Biochemist: The target is a cytoplasmic protein from Enterococcaceae, possibly one domain of it, and the binder is a nanobody.

Target sequence: MEKIYADAHKYSIYNKELLKNSGLCGCFYCGAIFNYERIQSWIDGEPDQTALCPSCGIDSVIPQGSQYTLSDEFLRKMNEVWFLN

Starting nanobody: EVQLVESGGGLVQPGRSLTLSCAASGFTIDGRAMGWYRQAPGKQRELVAAIRYDMKDYADSVKGRFTISRDNAKNSIYLQMNSLRPEDTALYYCAILPSLVLVPSGTDNAIYWGQGTQVTVSS

Folding the sequences together gives this model.
């Protein structure tokens, strides 16, 4: 697995502050790209809450990272890697 | 080839314990949502436990009695089942899940599951 997809995936958990600071968010289950403000459901936890995608409800939401650009292509590759597609 | 192989099932008396194991091959379990389903005769398959990273969730019927865990080095997940009851009798399946969030009974969202291991709780 390429390091970039593993690193991006680590942002899919305990990510409320990360997503807020990013503003731009993407879901690698359904491919949706949206603003932080669209997120309405969270999994409670420590040290932080974990986002559920506002389009599909799956806990696969990542922020825009410095090492990658949230794009349809990037999210498709994340989907292939993490959901065995 | 993606494979999930369950083991550890058997016939046990009520009140006893069993540990189920699920060995995964063809992919790494690290970071993925994984879980255990069960299906009793004549009933719908239900998700009883799920794990992703260090987050865990359980069906109400097993909370406090069952514990899901994983060992990334062995590429395996486990279900520790304590205080077993006759109503826990079922075929238990290991599964790859899209999400940690447990859905209502009767919903089957598994991406992949194995052949299952039988647990029978009887006097």
């Amino acid at each position: 697995m390429e390091k970039i997809y593993a690193d991006a995936h680590k942002y899919s958990i305990y990510n409320k502050e990360l997503l807020k600071n990013s503003g731009l968010c993407g879901c690698f289950y359904c491919g949706a790209i949206f603003n932080y403000e669209r997120i309405q459901s969270w999994i409670d936890g420590e040290p932080d809450q974990t986002a559920l995608c506002p389009s599909c409800g799956i806990d696969s939401v990542i922020p825009q990272g410095s090492q990658y650009t949230l794009s349809d292509e990037f999210l498709r590759k994340m989907n292939e890697v993490w959901f065995l597609n | 080839e993606v494979q999930l192989v369950e083991s550890g099932g058997g016939l046990v008396q009520p009140g006893r314990s069993l540990t189920l194991s699920c060995a995964a091959s063809g992919f790494t379990i690290d970071g993925r949502a994984m879980g255990w389903y069960r299906q009793a005769p004549g009933k719908q398959r239900e998700l009883v436990a799920a794990i992703r990273y260090d987050m865990k969730d359980y069906a109400d019927s097993v909370k406090g009695r069952f514990t899901i865990s994983r060992d990334n080095a062995k590429n395996s997940i486990y279900l520790q089942m304590n205080s077993l009851r006759p109503e826990d009798t079922a075929l238990y399946y290991c599964a790859i899940l899209p999400s940690l969030v447990l859905v209502p009974s009767g919903t089957d969202n598994a991406i992949y599951w194995g052949q299952g291991t039988q647990v029978t709780v009887s006097s």

What is the site like?

Structural biologist: The target presents helical residues, including His9, Ser12, Trp82 and Phe83, beside loops carrying Ile13, Tyr14, Tyr29, Ile43, Ile58, Leu84 and the acidic Asp59. Numbering is sequential along each chain, without an antibody scheme. All structures and binding outcomes here are computed, not measured.

Biochemist: What do the nanobody mutations p.Asp30Arg, p.Arg32Gly and p.Arg52Ile do together?

Structural biologist: They are predicted to impair binding greatly. Originally, Arg32 in CDR1 hydrogen-bonds to the target backbone at Val81 and Trp82, while Arg52 in CDR2 forms a salt bridge with target Asp59. Neither replacement offers that chemistry, though the mutant cannot be placed reliably enough to confirm a cause.

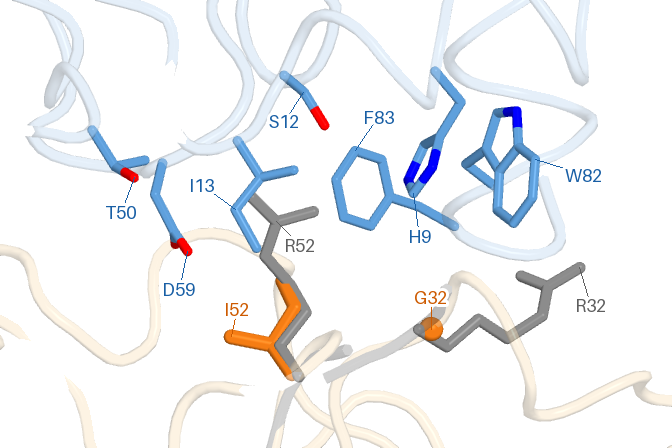
Mutations p.Arg32Gly and p.Arg52Ile overlaid on the starting pose near Asp59 and Trp82, with old side chains gray, new ones orange and target residues blue. Here and below, any dashes link polar atoms that lie close in one sampled model; the description keeps to bonds found in a majority of the models.

Biochemist: And p.Thr28Val, p.Tyr53Leu and p.Asp54Met?

Structural biologist: This mutant is predicted to impair binding severely, and its placement is uncertain. In the starting CDR2, Tyr53 hydrogen-bonds to target His9, and Asp54 to target Tyr14. Nonpolar replacements would presumably forfeit both bonds.

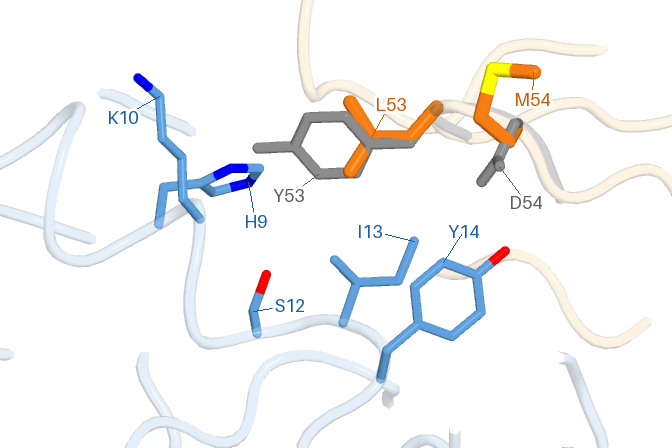
Mutations p.Tyr53Leu and p.Asp54Met overlaid on the starting pose near target His9 and Tyr14.

Biochemist: What about p.Tyr53Asp, p.Pro98Gln and p.Ile111Leu?

Structural biologist: The combination is predicted to impair binding. Binder residue 53 keeps target Ile13 but loses His9. In CDR3, Gln98 gains a hydrogen bond to target Tyr29 but loses Ile58, while Leu111 still meets target Phe83. The lost contacts may outweigh the new bond.

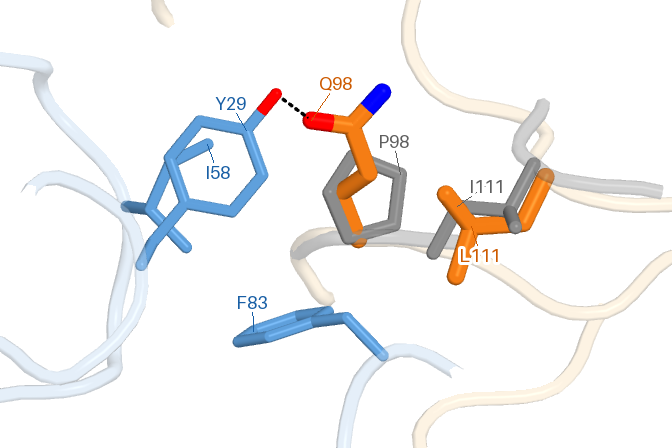
Mutations p.Pro98Gln and p.Ile111Leu with target Tyr29, Ile58 and Phe83.

Biochemist: How do p.Phe27Trp, p.Gly31Arg and p.Asp54Gly fare?

Structural biologist: They are predicted to impair binding sharply, leaving no dependable model of the complex. Two CDR1 residues that only graze the target become bulkier, and the binder loses the side chain bonding to target Tyr14. Either change could matter.

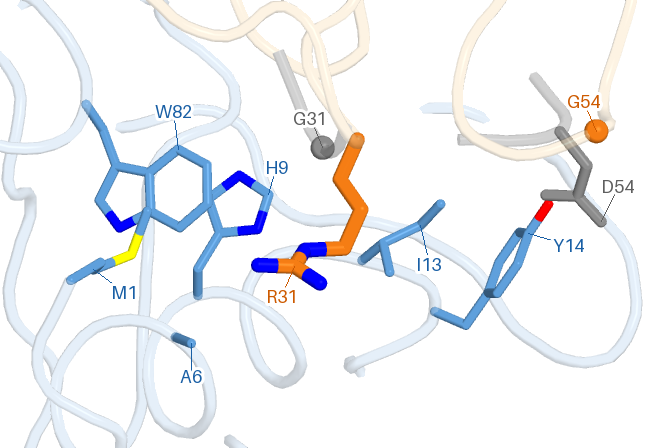
Mutations p.Gly31Arg and p.Asp54Gly with target His9, Tyr14 and Trp82.

Biochemist: And p.Met55Thr, p.Ser99Tyr and p.Leu100His?

Structural biologist: Predicted binding is greatly impaired. The binder's Met55 originally rests against target Ile13, Tyr14 and Thr50, while its Ser99 and the backbone of Leu100 hydrogen-bond to target Asp59. Tyrosine may not fit serine's space, but without a trustworthy pose that is conjecture.

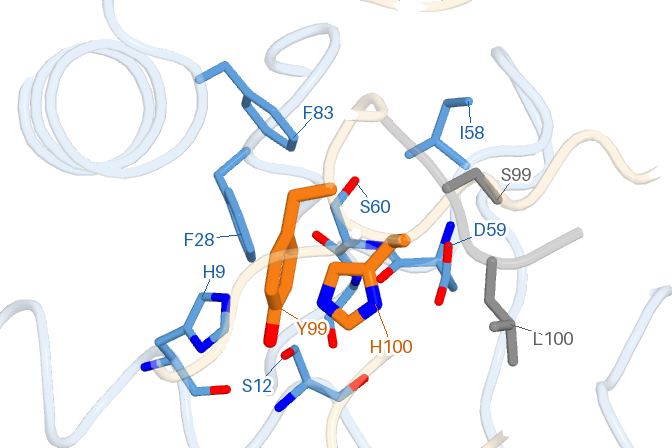
Mutations p.Ser99Tyr and p.Leu100His overlaid on the starting pose near target Ile58 and Asp59.

Biochemist: What happens with p.Arg32Lys, p.Tyr53Leu and p.Ser99Arg?

Structural biologist: This set is predicted to impair binding severely. It replaces three hydrogen-bonding side chains, one in each CDR, which reach the target's Val81 and Trp82 backbone, His9 and Asp59. No reliable arrangement emerges to show which matters most.

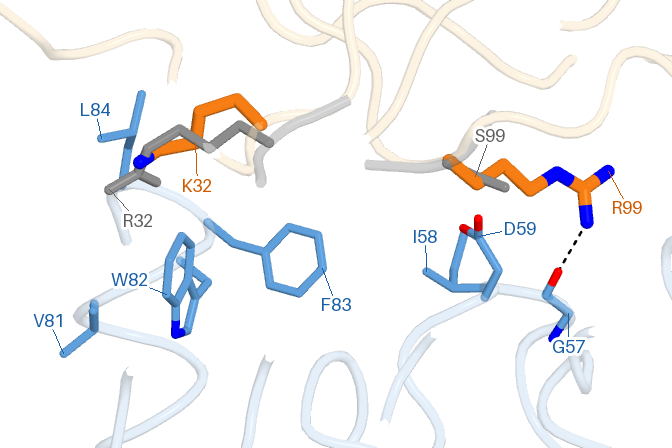
Mutations p.Arg32Lys and p.Ser99Arg with target Asp59, Val81 and Trp82.

Biochemist: And p.Arg52Lys alone?

Structural biologist: It is predicted to improve binding greatly, and this mutant becomes the current lead. Lysine keeps the salt bridge to target Asp59 and the hydrogen bonds to that residue's backbone and to Ser12. It gives up a bond to the Ser12 backbone but gains packing against target Ile13. The slimmer cation may fit better between polar and nonpolar neighbours.

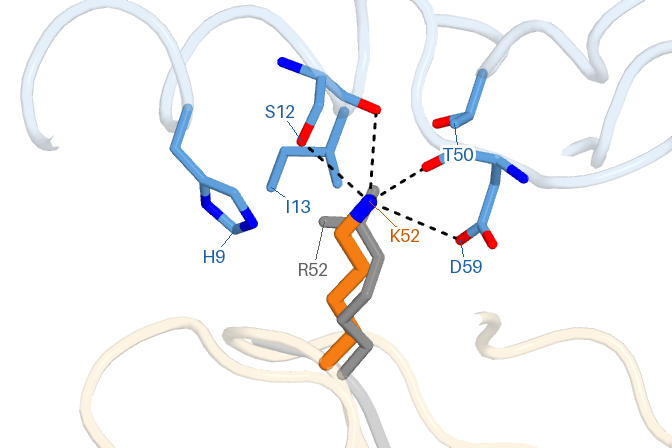
Mutation p.Arg52Lys with target Ser12, Ile13 and Asp59.

Biochemist: On that lead, what do p.Gly31Ala, p.Asp54Leu and p.Leu100Glu do?

Structural biologist: They are predicted to impair binding heavily, with no convincing pose. Leucine cannot reproduce the hydrogen bond from binder Asp54 to target Tyr14, and Glu100 may bring a repelling charge near target Asp59.

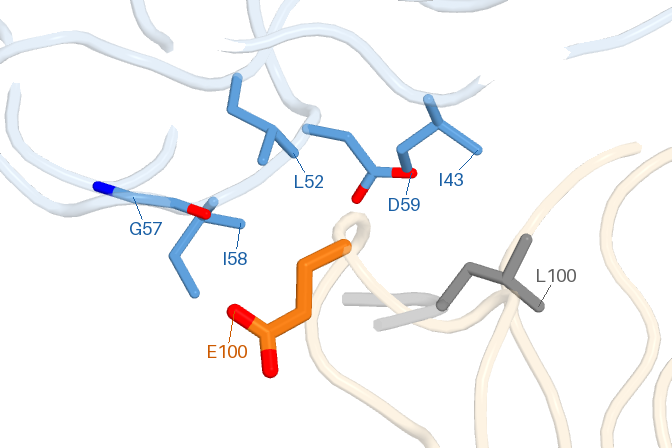
Mutation p.Leu100Glu with target Ile43 and Asp59.

Biochemist: What about p.Gly31Tyr, p.Leu97Tyr and p.Ile111Asn?

Structural biologist: That mutant is predicted to impair binding. Binder residue 111 trades packing on target Phe83 for hydrogen bonds to its backbone and to Asn85. Other contacts come and go, with Lys52 losing target Ile13. The new polar bonds may not repay the lost nonpolar contact.

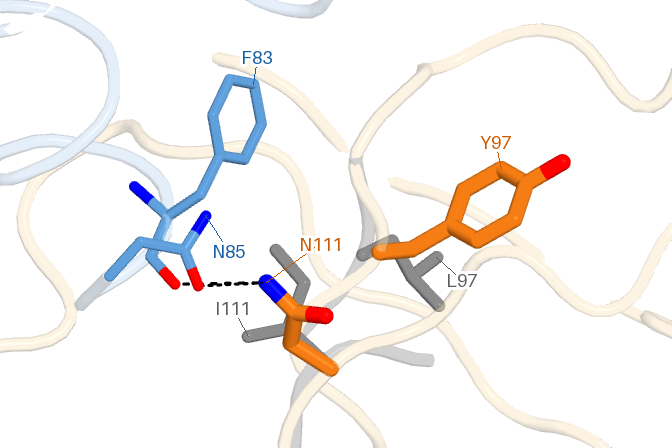
Mutations p.Ile111Asn and p.Leu97Tyr with target Phe83 and Asn85.

Biochemist: And p.Ala33Asn?

Structural biologist: Predicted binding is essentially unchanged, so the current lead stays. This CDR1 position gains a hydrogen bond to target Asp59, perhaps offset as Pro98 loses target Ile58 and Val101 loses target Leu52.

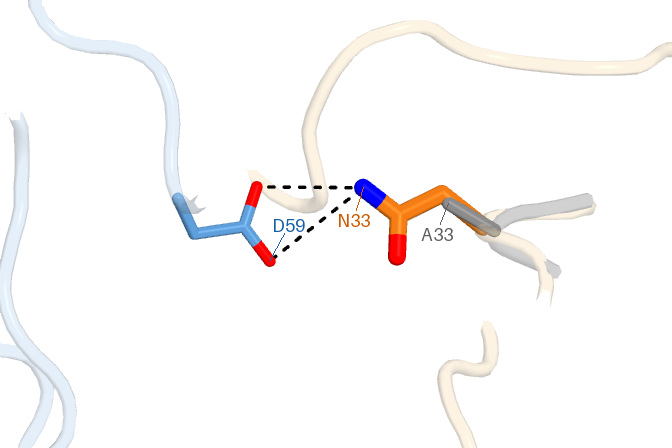
Mutation p.Ala33Asn with target Asp59.

Biochemist: How about p.Asp30Phe, p.Asp54Asn and p.Val101Leu?

Structural biologist: Together they are predicted to impair binding greatly. Phe30, like the aspartate, only brushes target Trp82. Asn54 loses target Tyr14, and Leu101 loses valine's packing against target Ile43 and Leu52. Even conservative changes in charge or shape may unsettle these patches.

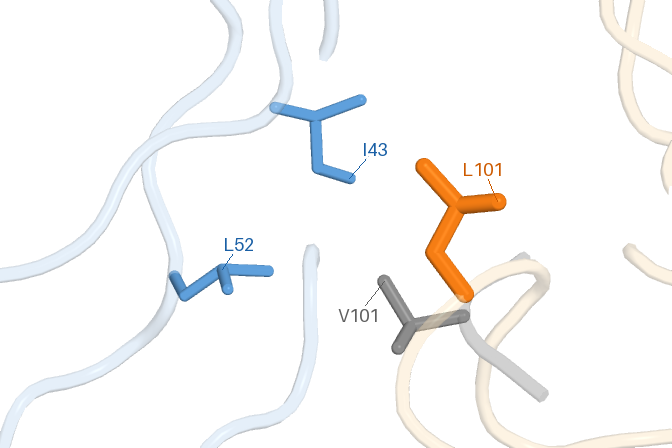
Mutation p.Val101Leu with target Ile43 and Leu52.

Biochemist: What does p.Pro98Ile do?

Structural biologist: It is predicted to improve binding and joins the current lead. Isoleucine touches the same target residues as proline in the preceding lead: Tyr29, Ile58 and Phe83. Binder Tyr53 also gains a hydrogen bond to the backbone of target Lys10. Isoleucine may fill the hydrophobic patch better, or removing proline may relax CDR3.

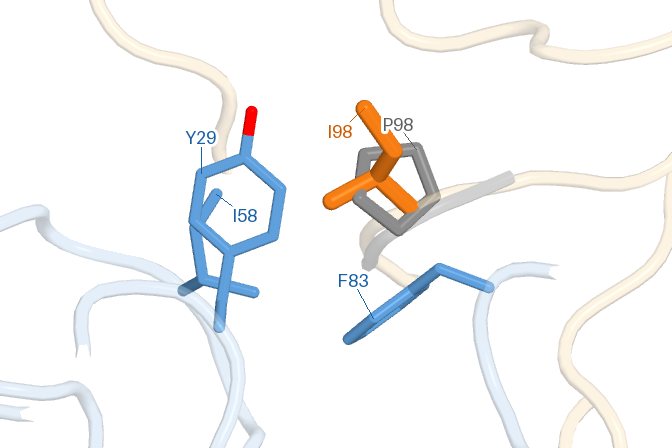
Mutation p.Pro98Ile with target Tyr29, Ile58 and Phe83.

Biochemist: And p.Tyr53Lys, p.Asp54His and p.Met55Leu?

Structural biologist: This CDR2 mutant is predicted to impair binding severely. Lys53 loses target His9 and Lys10, His54 scarcely reaches target Tyr14, and Leu55 loses target Thr50. Much of the loop's fit appears to go.

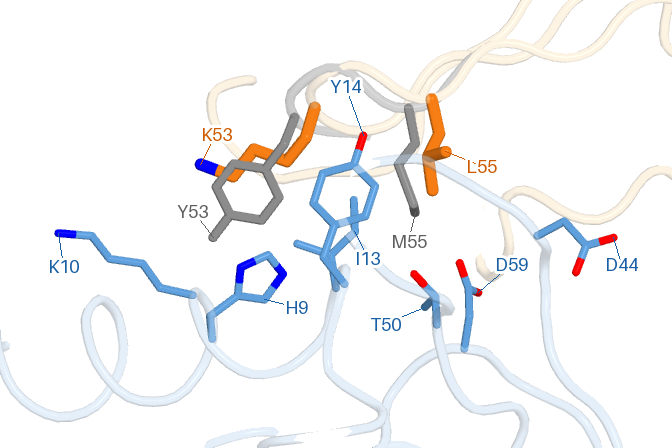
Mutations p.Met55Leu and p.Tyr53Lys with target His9, Ile13 and Thr50.

Biochemist: What about p.Ala33Asn with p.Leu100Phe and p.Pro104Asn?

Structural biologist: The trio is predicted to improve binding, and all three enter the current lead. Asn33 hydrogen-bonds to target Asp59, although binder Ser99 stops doing so. Phe100 keeps its backbone bond to Asp59 and adds packing against target Ile43, while Asn104 makes no lasting contact. The ring plausibly suits that nonpolar surface, but no single mutation can take credit, and Asn33 alone is neutral on an earlier lead.

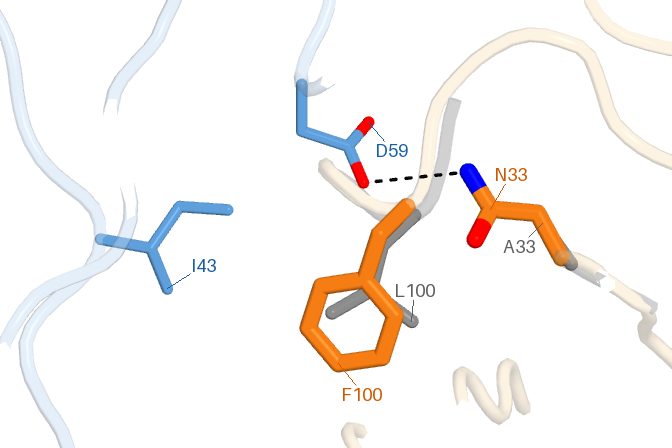
Mutations p.Leu100Phe and p.Ala33Asn with target Ile43 and Asp59.

Biochemist: And p.Tyr53Val, p.Asp54Trp and p.Tyr112Ser?

Structural biologist: They are predicted to impair binding greatly. Trp54 preserves both bonding and packing with target Tyr14, but Val53 loses target His9 and Lys10, and Ser112 in CDR3 loses target Leu84. Removing the two tyrosines is a plausible cause.

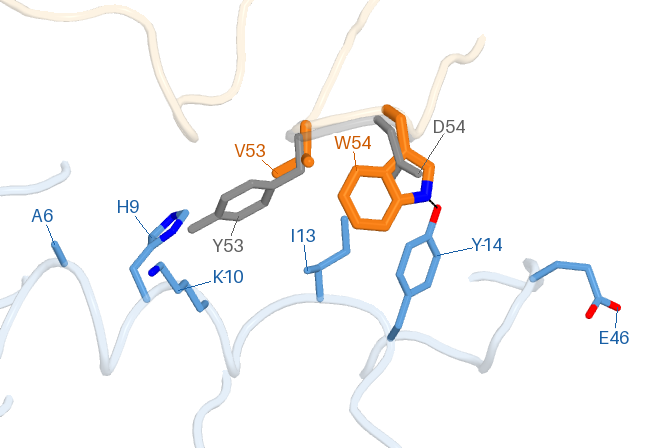
Mutations p.Tyr53Val and p.Asp54Trp with target His9, Lys10 and Tyr14.

Biochemist: What does the reversion p.Ile98Pro do?

Structural biologist: Restoring proline is predicted to impair binding. It keeps target Tyr29 but loses Ile58, supporting the idea that isoleucine covers this patch better.

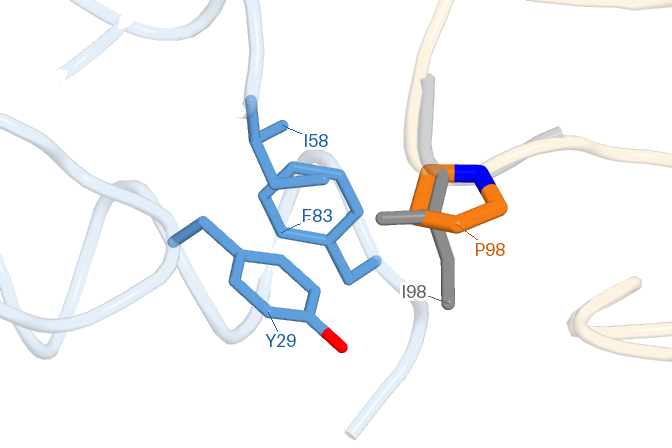
Mutation p.Ile98Pro with target Tyr29, Ile58 and Phe83.

Biochemist: And p.Ile111Leu by itself?

Structural biologist: It is predicted to leave binding about the same and is not kept. Both side chains lie against target Phe83, which seems to accept either shape. Binder Arg32 regains target Leu84 without evident benefit.

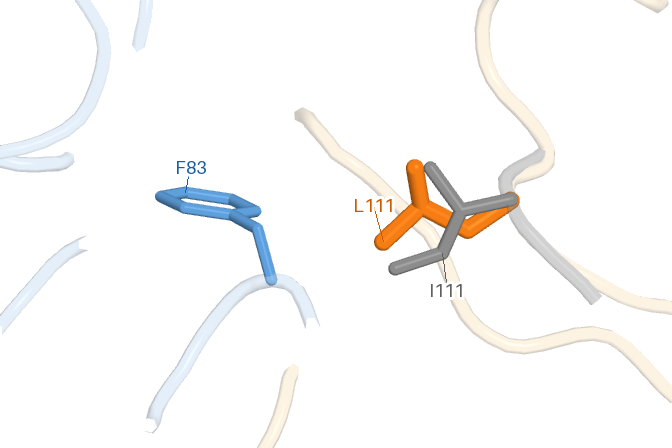
Mutation p.Ile111Leu with target Phe83.

Biochemist: How about p.Thr107Pro?

Structural biologist: Predicted binding hardly shifts, and the current lead stands. Neither residue at this CDR3 position consistently touches the target, which probably explains the tolerance.

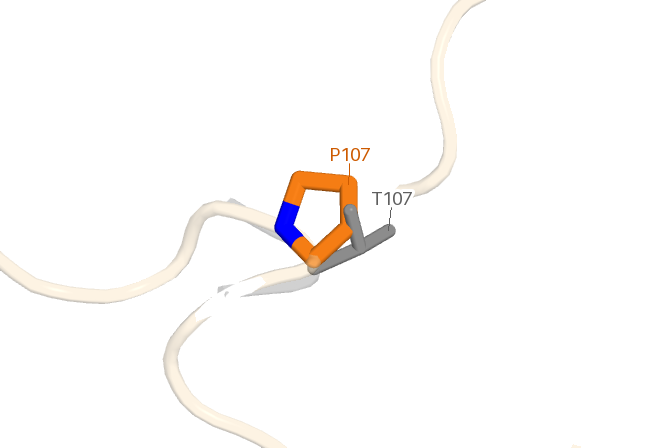
Mutation p.Thr107Pro, with no target residue near enough to draw.

Biochemist: And p.Arg32Tyr?

Structural biologist: No appreciable change in binding is predicted, so arginine stays. Tyrosine keeps the hydrogen bond to the target's Val81 backbone and the packing on Trp82. It loses the Trp82 backbone bond but gains contact with target Leu84, apparently an even exchange.

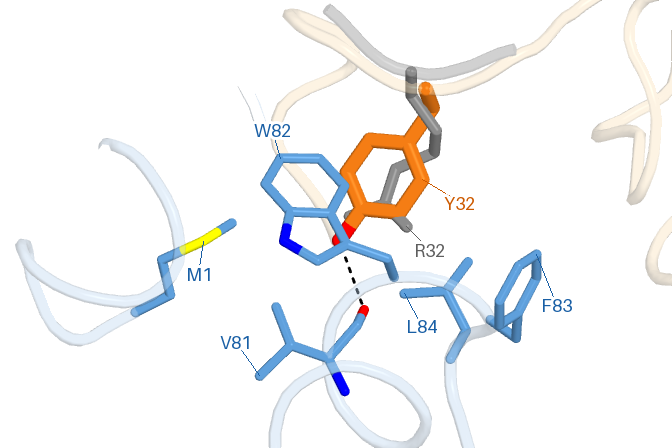
Mutation p.Arg32Tyr with target Val81, Trp82 and Leu84.

Biochemist: Which design comes out best overall?

Structural biologist: The one carrying p.Ala33Asn, p.Arg52Lys, p.Pro98Ile, p.Leu100Phe and p.Pro104Asn. This combination is predicted to improve binding greatly over the start, and its interface is modelled with confidence.

Final nanobody: EVQLVESGGGLVQPGRSLTLSCAASGFTIDGRNMGWYRQAPGKQRELVAAIKYDMKDYADSVKGRFTISRDNAKNSIYLQMNSLRPEDTALYYCAILISFVLVNSGTDNAIYWGQGTQVTVSS

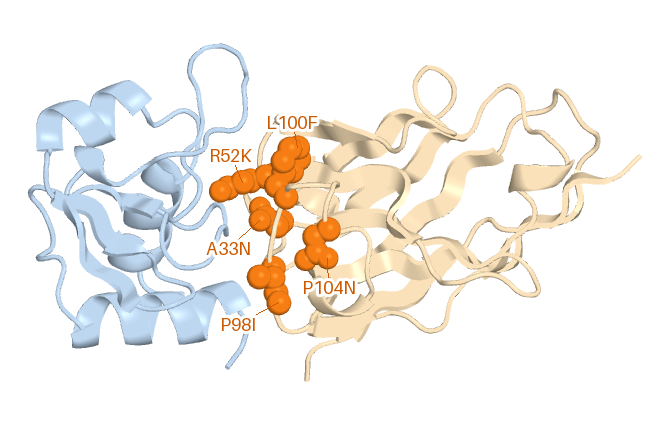
The final complex, with the target pale blue, the binder pale orange and side chains that differ from the start as orange spheres.

Biochemist: So what does this target want from a binder?

Structural biologist: The predictions favor a polar centre flanked by hydrophobic packing. The clearest preferences, each isolated by a single mutation, are lysine over arginine at binder position 52, facing target Asp59, and isoleucine over proline at 98, against target Tyr29 and Ile58. Binder Asn33 and Phe100, meeting target Asp59 and Ile43, are favored as a group with Asn104.

They also favor keeping the binder's aromatic Tyr53, hydrogen-bonding Asp54, small Ser99 and nonpolar Met55 and Val101, though that evidence comes from combined mutations. Position 32 accepts arginine or tyrosine, and 111 accepts isoleucine or leucine. The changes to avoid appear to be rewriting several CDR2 contacts at once, removing the cation or adding an acid beside target Asp59, and trading CDR3's hydrophobic packing for polar bonds.